User: The target is a putative pre-16S rRNA nuclease from Candidatus Vogelbacteria.

Target sequence: MRLLGIDYGARRVGLALSDPAGIIAVPHSVLDNDRYLLTKVLKLCDAEEVEQVVLGESLSFAGRPNPIMAKITKFKEGLEGRGLKVWLEPEYLTTSEANRETGEDNFSDARSAALILRSYLEKHHA

Starting minibinder: DRLRRLARMLRRLVRQLRRSGQKEIIVSEVQDILMRFMSAKDVSPEDRKEIYRIMRDIGEEIRALQ

A model of the two together, with the target as the first chain:
Amino acid sequence: MRLLGIDYGARRVGLALSDPAGIIAVPHSVLDNDRYLLTKVLKLCDAEEVEQVVLGESLSFAGRPNPIMAKITKFKEGLEGRGLKVWLEPEYLTTSEANRETGEDNFSDARSAALILRSYLEKHHA
Amino acid sequence: DRLRRLARMLRRLVRQLRRSGQKEIIVSEVQDILMRFMSAKDVSPEDRKEIYRIMRDIGEEIRALQ
Repeated sequence: MRLLGIDYGARRVGLALSDPAGIIAVPHSVLDNDRYLLTKVLKLCDAEEVEQVVLGESLSFAGRPNPIMAKITKFKEGLEGRGLKVWLEPEYLTTSEANRETGEDNFSDARSAALILRSYLEKHHA
Repeated sequence: DRLRRLARMLRRLVRQLRRSGQKEIIVSEVQDILMRFMSAKDVSPEDRKEIYRIMRDIGEEIRALQ
């Protein structure tokens, strides 16, 4: 069963998917953060048989909640209201990974989502 | 051709997993390789679909090894 990783930004949202066995995490795509975001994410979850979502928790460098957290919490509630299980993963962990050179700026949010999902899978794999 | 190289590289890593049992190390290496291929500048939509298929097959092989 696949998991979806999400890097929730104010303007853009990065997406990553796991393999069906929930072992490997890779980047998928980037969406605009507009009024269609929830619908598009739900359609992807249905198409890829995703039941669990790992949503980045936006924390400051000092570990304090980022102002965007209210929007993240609302988005999480929207996903949960549609039957998805949503887990929060601290996004500050991706700061160290963000120094990796992986190329295109238009795909960097998807890469960040993959790092968030990878971090979750590493902590919760048997 | 490069996707065939990707598949061969990943299958080699799965064989290492079978011999060594070092799941965490092998999974990390698999993810790094796939991340680099997905991030390449000239990855077509068709290439992305094939990479996801390869990822599916490799993930299932790793799961089966415990």

All structures and binding effects discussed here are predicted by computation, not measured.

Does K41Y+I58K push the binder's affinity up or down?

Model: Down, by prediction, so the starting design remains the template. Binder I58 rests against target I24, which the lysine hardly reaches, and binder Y52 loses its hydrogen bond to the backbone of target P27. Loop position 41 makes no lasting contact either way. Putting a charge at a hydrophobic contact is the likelier cause, though neither edit is isolated.

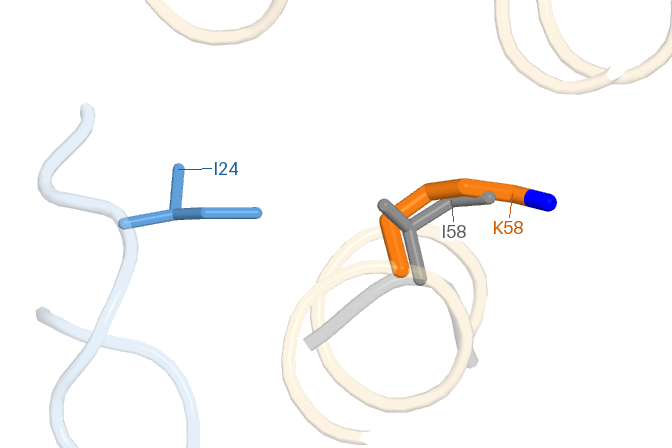
I58K beside target I24, with the old side chain gray, the new one orange and the target blue. Here and below, any dashes link polar atoms that lie close in one sampled model; the text goes by what most predictions agree on, which may be fewer bonds.

User: Estimate whether K23R+S39E improves, impairs or maintains binding.

Model: It likely improves binding, and both edits enter the template. Binder S39 only grazes target F107 and R111, whereas the longer, negatively charged E39 lies against F107 and forms a salt bridge with R111. Binder R23 just brushes target I23, so the contacts point toward the glutamate without separating the two edits.

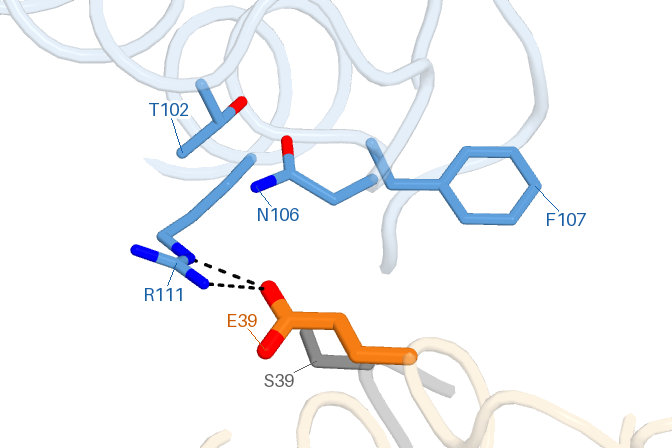
S39E with target T102, N106, F107 and R111.

User: If I introduce R56I, what happens to binding?

Model: Predicted binding decreases, and the template keeps R56. Both side chains sit against target P20, and binder M55 even gains contact with target S18. The contacts don't explain the drop.

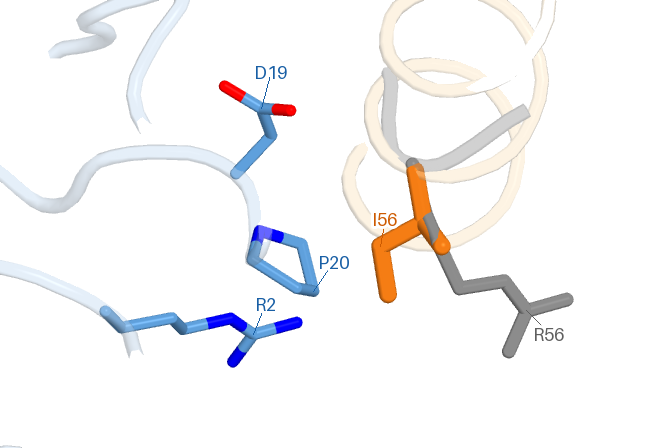
R56I with target R2, D19 and P20.

User: In your opinion, which way does Q31F+M35Y move affinity?

Model: Sharply down in the prediction, so the template stands. Binder Q31 normally touches target I24 and R118 and hydrogen-bonds to the backbone of A25, while binder M35 meets target P27 and R111. The variant has no reliable placement, so its contacts are unknown. Two aromatic rings may be too bulky for this face of helix 2, and phenylalanine cannot supply that hydrogen bond.

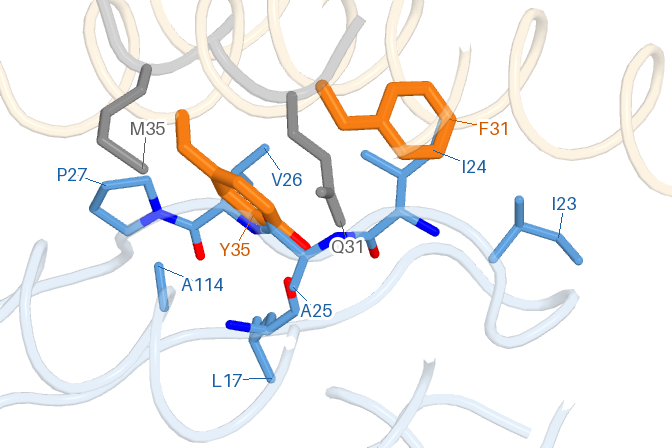
Q31F+M35Y laid onto the template's pose, with target I24, A25, V26 and P27.

User: Would you expect R56Y to improve, impair or maintain binding?

Model: I'd expect it to impair binding, and it is not kept. Binder R56 contacts only target P20. The tyrosine retains that contact, adds target R2 and D19, and hydrogen-bonds to target E48. The extra contacts give no reason for the loss, and they show that touching more of the target need not mean a better prediction.

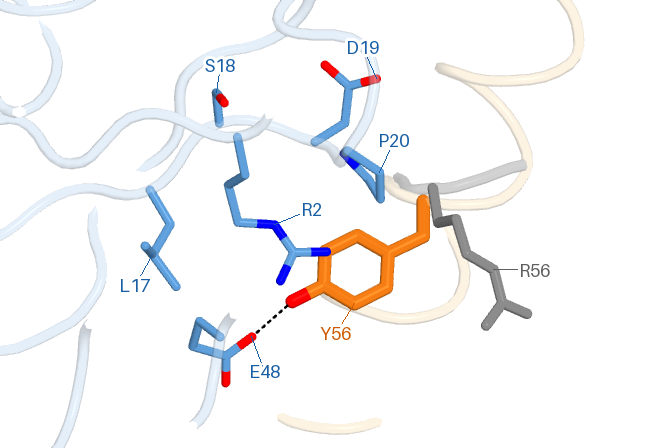
R56Y with target R2, D19, P20 and E48.

User: Suppose R48M+I58V+Q66R goes in. What happens to binding?

Model: Predicted binding stays about level, so the template is unchanged. Binder V58 still rests on target I24, suggesting that a smaller branched hydrophobe can serve there. Binder positions 48 and 66 give up only glancing contacts. Elsewhere, binder M38 gains target V26 while binder Y52 loses target H28.

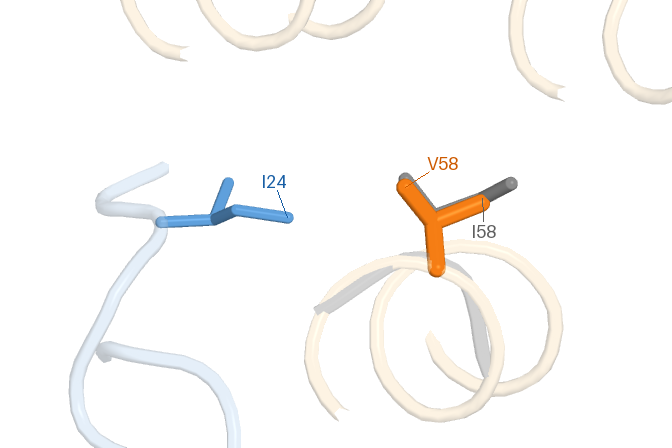
I58V beside target I24.

User: I'd like your view on whether Q31M+D32L pushes affinity up or down.

Model: Far down, as modelled, and both edits are dropped. Binder M31 lies against target I24, A25 and R118, but lacks the amide that hydrogen-bonds to the A25 backbone. Binder L32 gives up the aspartate's salt bridge to target R118. Losing both polar links plausibly outweighs a new hydrogen bond from binder S28 to that arginine.

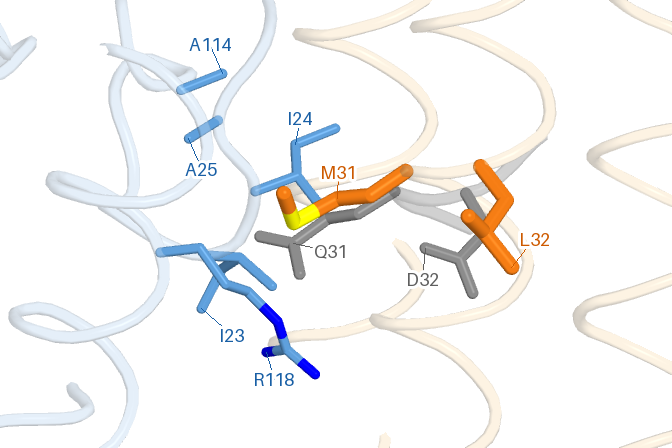
Q31M+D32L with target I24, A25 and R118.

User: Estimate the effect of Q31M+R56Y+I58M on binding.

Model: It likely impairs binding severely, so the template holds. Binder M31 again lacks the hydrogen bond to target A25, while Y56 again reaches target R2, D19 and E48. Target I24 loses cover, since binder M58 only skims it and binder V30 no longer rests on it. R56Y is unfavorable alone, and these losses may add to its cost.

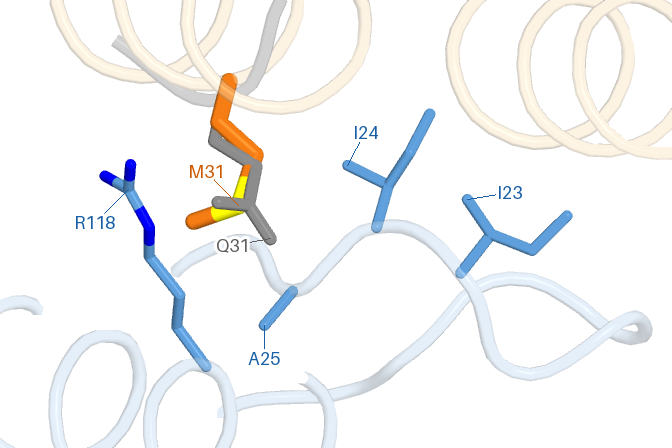
Q31M with target I23, I24, A25 and R118.

User: What happens to binding with E39R+I62L+Q66T?

Model: Computed binding decreases greatly, and none of these edits is kept. Binder R39 loses the salt bridge to target R111 and most of the contact with F107. Binder L62 still meets target I23, and position 66 loses only a faint contact with target A126. Placing a positive charge near target R111 is the most plausible cause.

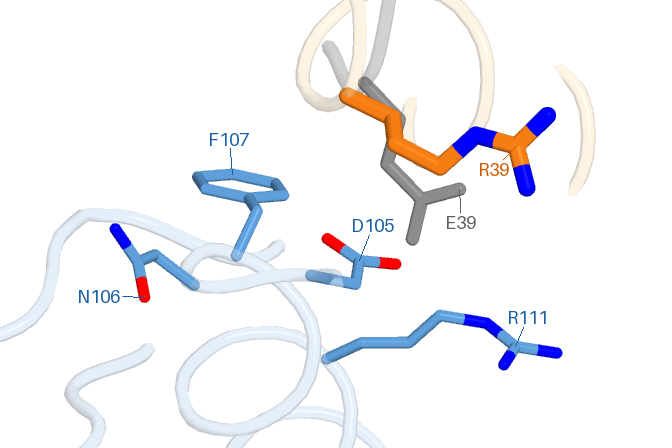
E39R with target D105, N106, F107 and R111.

User: Does E39V+E60K send affinity up or down?

Model: Down, according to the prediction, leaving the template as it is. Binder V39 still leans on target F107 but cannot pair with R111. Binder position 60 stays at the fringe, near target D19. This suggests that hydrophobic contact alone is not enough at 39, although the charge reversal at 60 may contribute.

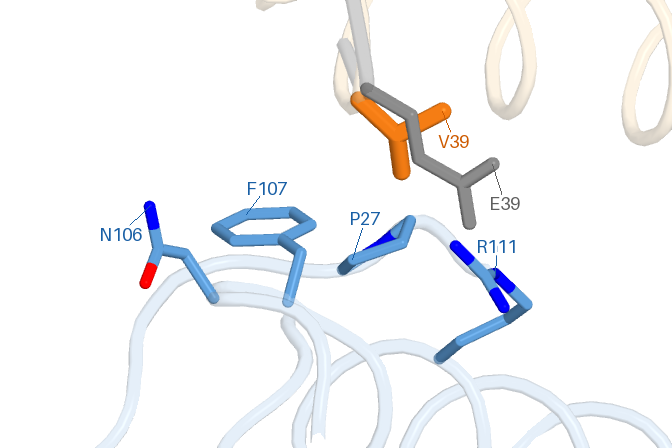
E39V with target P27, N106, F107 and R111.

User: Is Q31N+M55E likely to improve, impair or maintain binding?

Model: It is predicted to impair binding and is set aside. Binder N31 keeps the glutamine's contacts, including the hydrogen bond to target A25. Binder E55 keeps target D19, I24 and V26 and adds a salt bridge to target R2. No lost contact explains the result, but a carboxylate may be costly beside two hydrophobic residues and an aspartate.

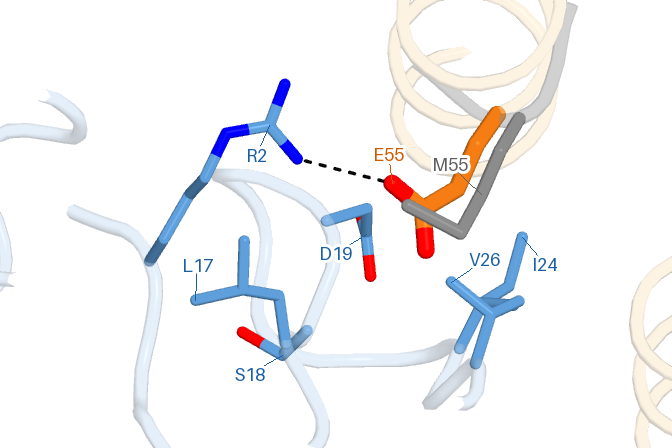
M55E with target R2, D19, I24 and V26.

User: Say I introduce Q31D+L34W. How does binding respond?

Model: Predicted binding falls steeply, so the template stays. Binder Q31 normally bonds to the backbone of target A25, with binder L34 against the neighboring V26. The variant finds no dependable binding position. A charge close to that strand or the bulk of tryptophan could be responsible, but there are no trustworthy new contacts to check.

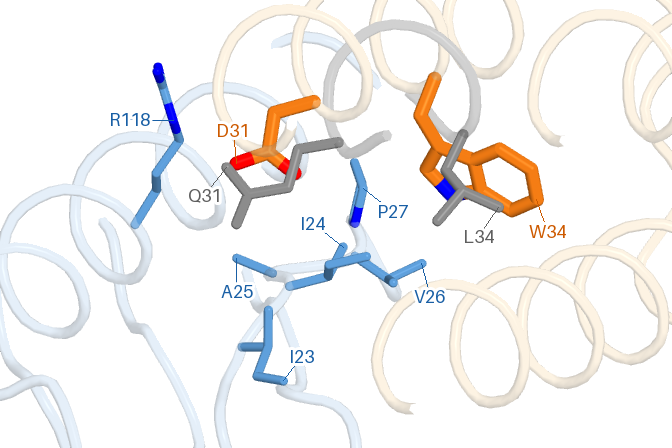
Q31D+L34W with target I24, A25, V26 and R118.

User: What is your opinion of R48Y+R63K: affinity up or down?

Model: Down, as computed, and both arginines remain. Binder R48 grazes target H28 and F107, while the tyrosine grazes only H28. Binder R63 rests on target A21, which the lysine scarcely reaches. Thinner contact at these edges may account for the decline.

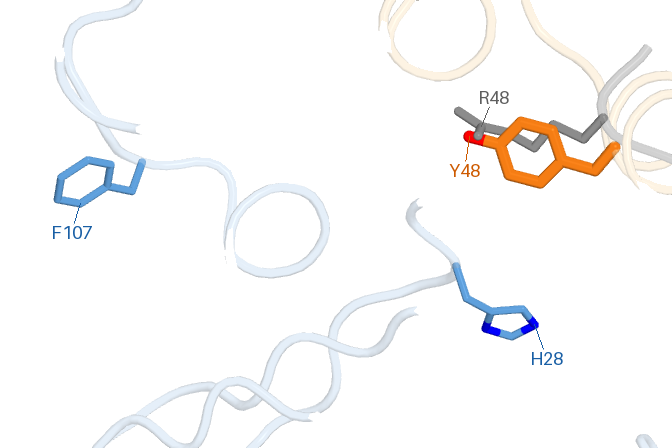
R48Y with target H28 and F107.

User: Estimate whether S28R+Y52F+R56A helps, harms or maintains binding.

Model: It likely helps, and all three edits join the template. Binder S28 has no stable partner, whereas R28 forms a salt bridge with target E122. That comes with some like-charge proximity, between binder R28 and target R118 and between binder E24 and target E122. Binder F52 keeps target L17, V26 and H28 while giving up the tyrosine's hydrogen bond to the P27 backbone. Binder A56 still touches target P20. The salt bridge or the smaller side chain at 56 could be helping, but no edit can be credited alone.

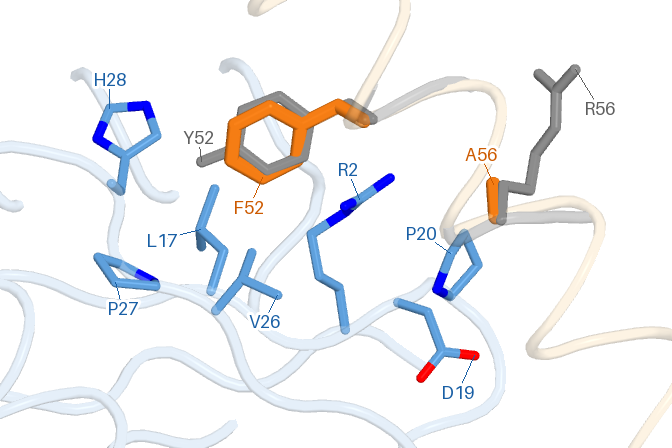
Y52F+R56A with target L17, P20, V26, P27 and H28.

User: If M35A is introduced, what happens to binding?

Model: Predicted binding increases, and M35A is carried forward. The alanine keeps the methionine's contact with target P27 and gives up R111. Meanwhile, binder M38 and R48 settle against target H28, and the backbone of binder F52 hydrogen-bonds to target R2. Binder V27 loosens from target I23, but both like-charge pairings disappear. The small side chain may let the helices seat more comfortably.

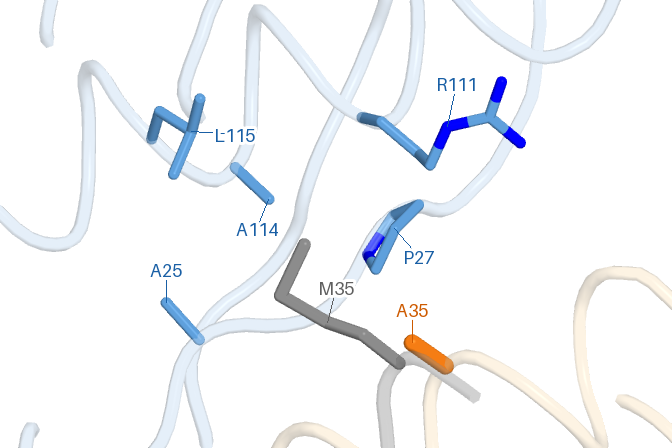
M35A with target P27, R111, A114 and L115.

User: Would you say R23I+V27Y+F52Y raises or lowers affinity?

Model: It lowers predicted affinity a great deal, and the template is retained. Binder Y27 gains a firmer contact with target I23, while binder position 23 loses its faint one. Binder Y52 keeps target R2, L17 and H28 but loses V26, without regaining the bond to P27. Binder M38 and R48 also leave target H28, and binder I58 leaves target I24. The interface seems to shift, though which edit drives that is unclear.

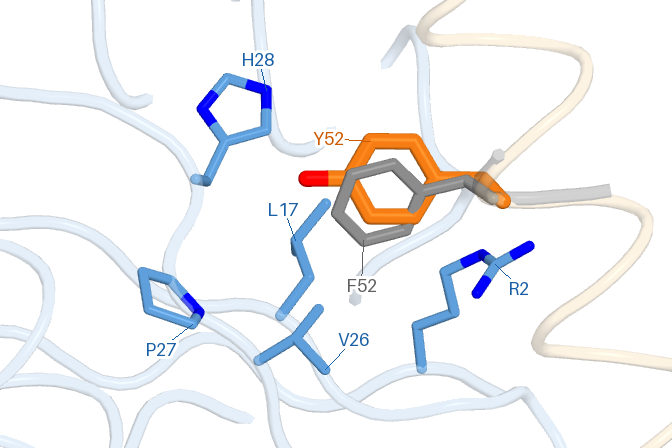
F52Y with target R2, L17, V26, P27 and H28.

User: What is your estimate for binding with R48L+E60H+I62D?

Model: It is likely much impaired, and the edits are discarded. In the template, binder R48 lies against target H28, E60 skims target D19 and A21, and I62 meets target I23. The variant cannot be placed with confidence. Aspartate is a poor partner for an isoleucine, which makes I62D a suspect, but the other edits may share the blame.

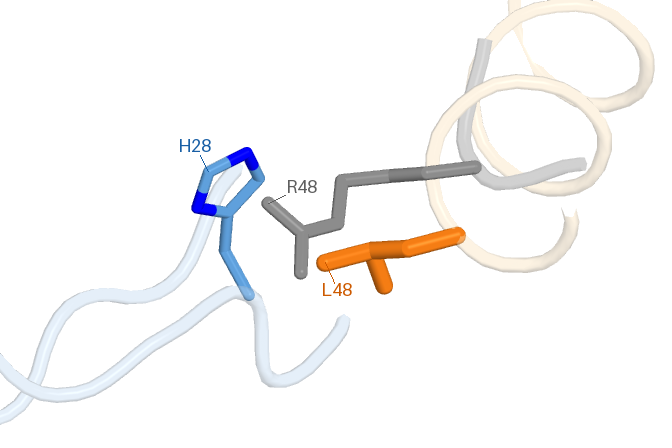
R48L beside target H28.

User: Suppose I introduce Q31N+A35V+M55N. What does binding do?

Model: Modelled binding decreases sharply, so the template is unchanged. Binder N31 keeps the hydrogen bond to target A25, V35 reaches target R111 as well as P27, and N55 keeps target D19, I24 and V26 but loses S18. The contacts that M35A brings to target H28 and R2 vanish, although binder D32 pairs with target R118. Valine may undo the seating that alanine allows, and a polar residue at 55 may suit its hydrophobic neighbors poorly.

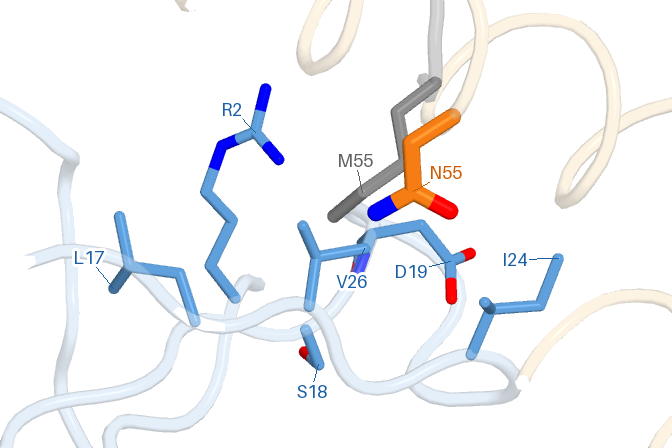
M55N with target S18, D19, I24 and V26.

User: Which design comes out best overall?

Model: It is the template carrying K23R+S28R+M35A+S39E+Y52F+R56A. It is predicted to bind far better than the starting design, with a confidently modelled interface.

Final sequence: DRLRRLARMLRRLVRQLRRSGQREIIVREVQDILARFMEAKDVSPEDRKEIFRIMADIGEEIRALQ

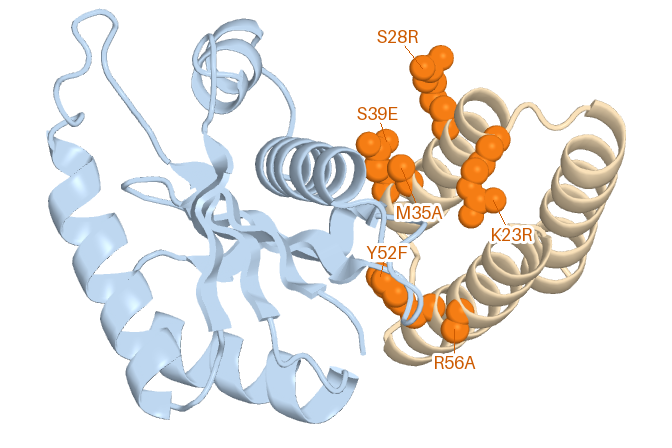
The whole final complex, with the target pale blue, the binder pale orange and the side chains that differ from the start as orange spheres.

User: What does this target want from a binder?

Model: The predictions favor largely hydrophobic cover of the target stretch from I23 to H28, supplied by binder helices 2 and 3. Binder I62 meets target I23, binder V30, M55 and I58 surround target I24, and binder L34 and F52 cover target V26. Binder M38 and R48 lie against target H28, and binder R63 against target A21. Valine appears tolerable at 58.

They also favor a few well-placed polar groups: glutamine at binder 31 for the backbone of target A25, glutamate at 39 for target R111, and possibly arginine at 28 for target E122. Every variant that replaces Q31 fares worse, even when asparagine preserves the hydrogen bond, though each carries other edits too.

Small side chains are favored opposite the target's prolines. Alanine at binder 35, facing P27, is the only gain shown by a single edit. Alanine at 56, facing P20, belongs to an improved variant, whereas isoleucine and tyrosine there each lower predicted binding.

With less certainty, because these edits come in groups, the predictions argue against aromatic bulk at binder 31, 34 and 35, against losing the negative charge at 39, and against charged or polar replacements at 55, 58 and 62.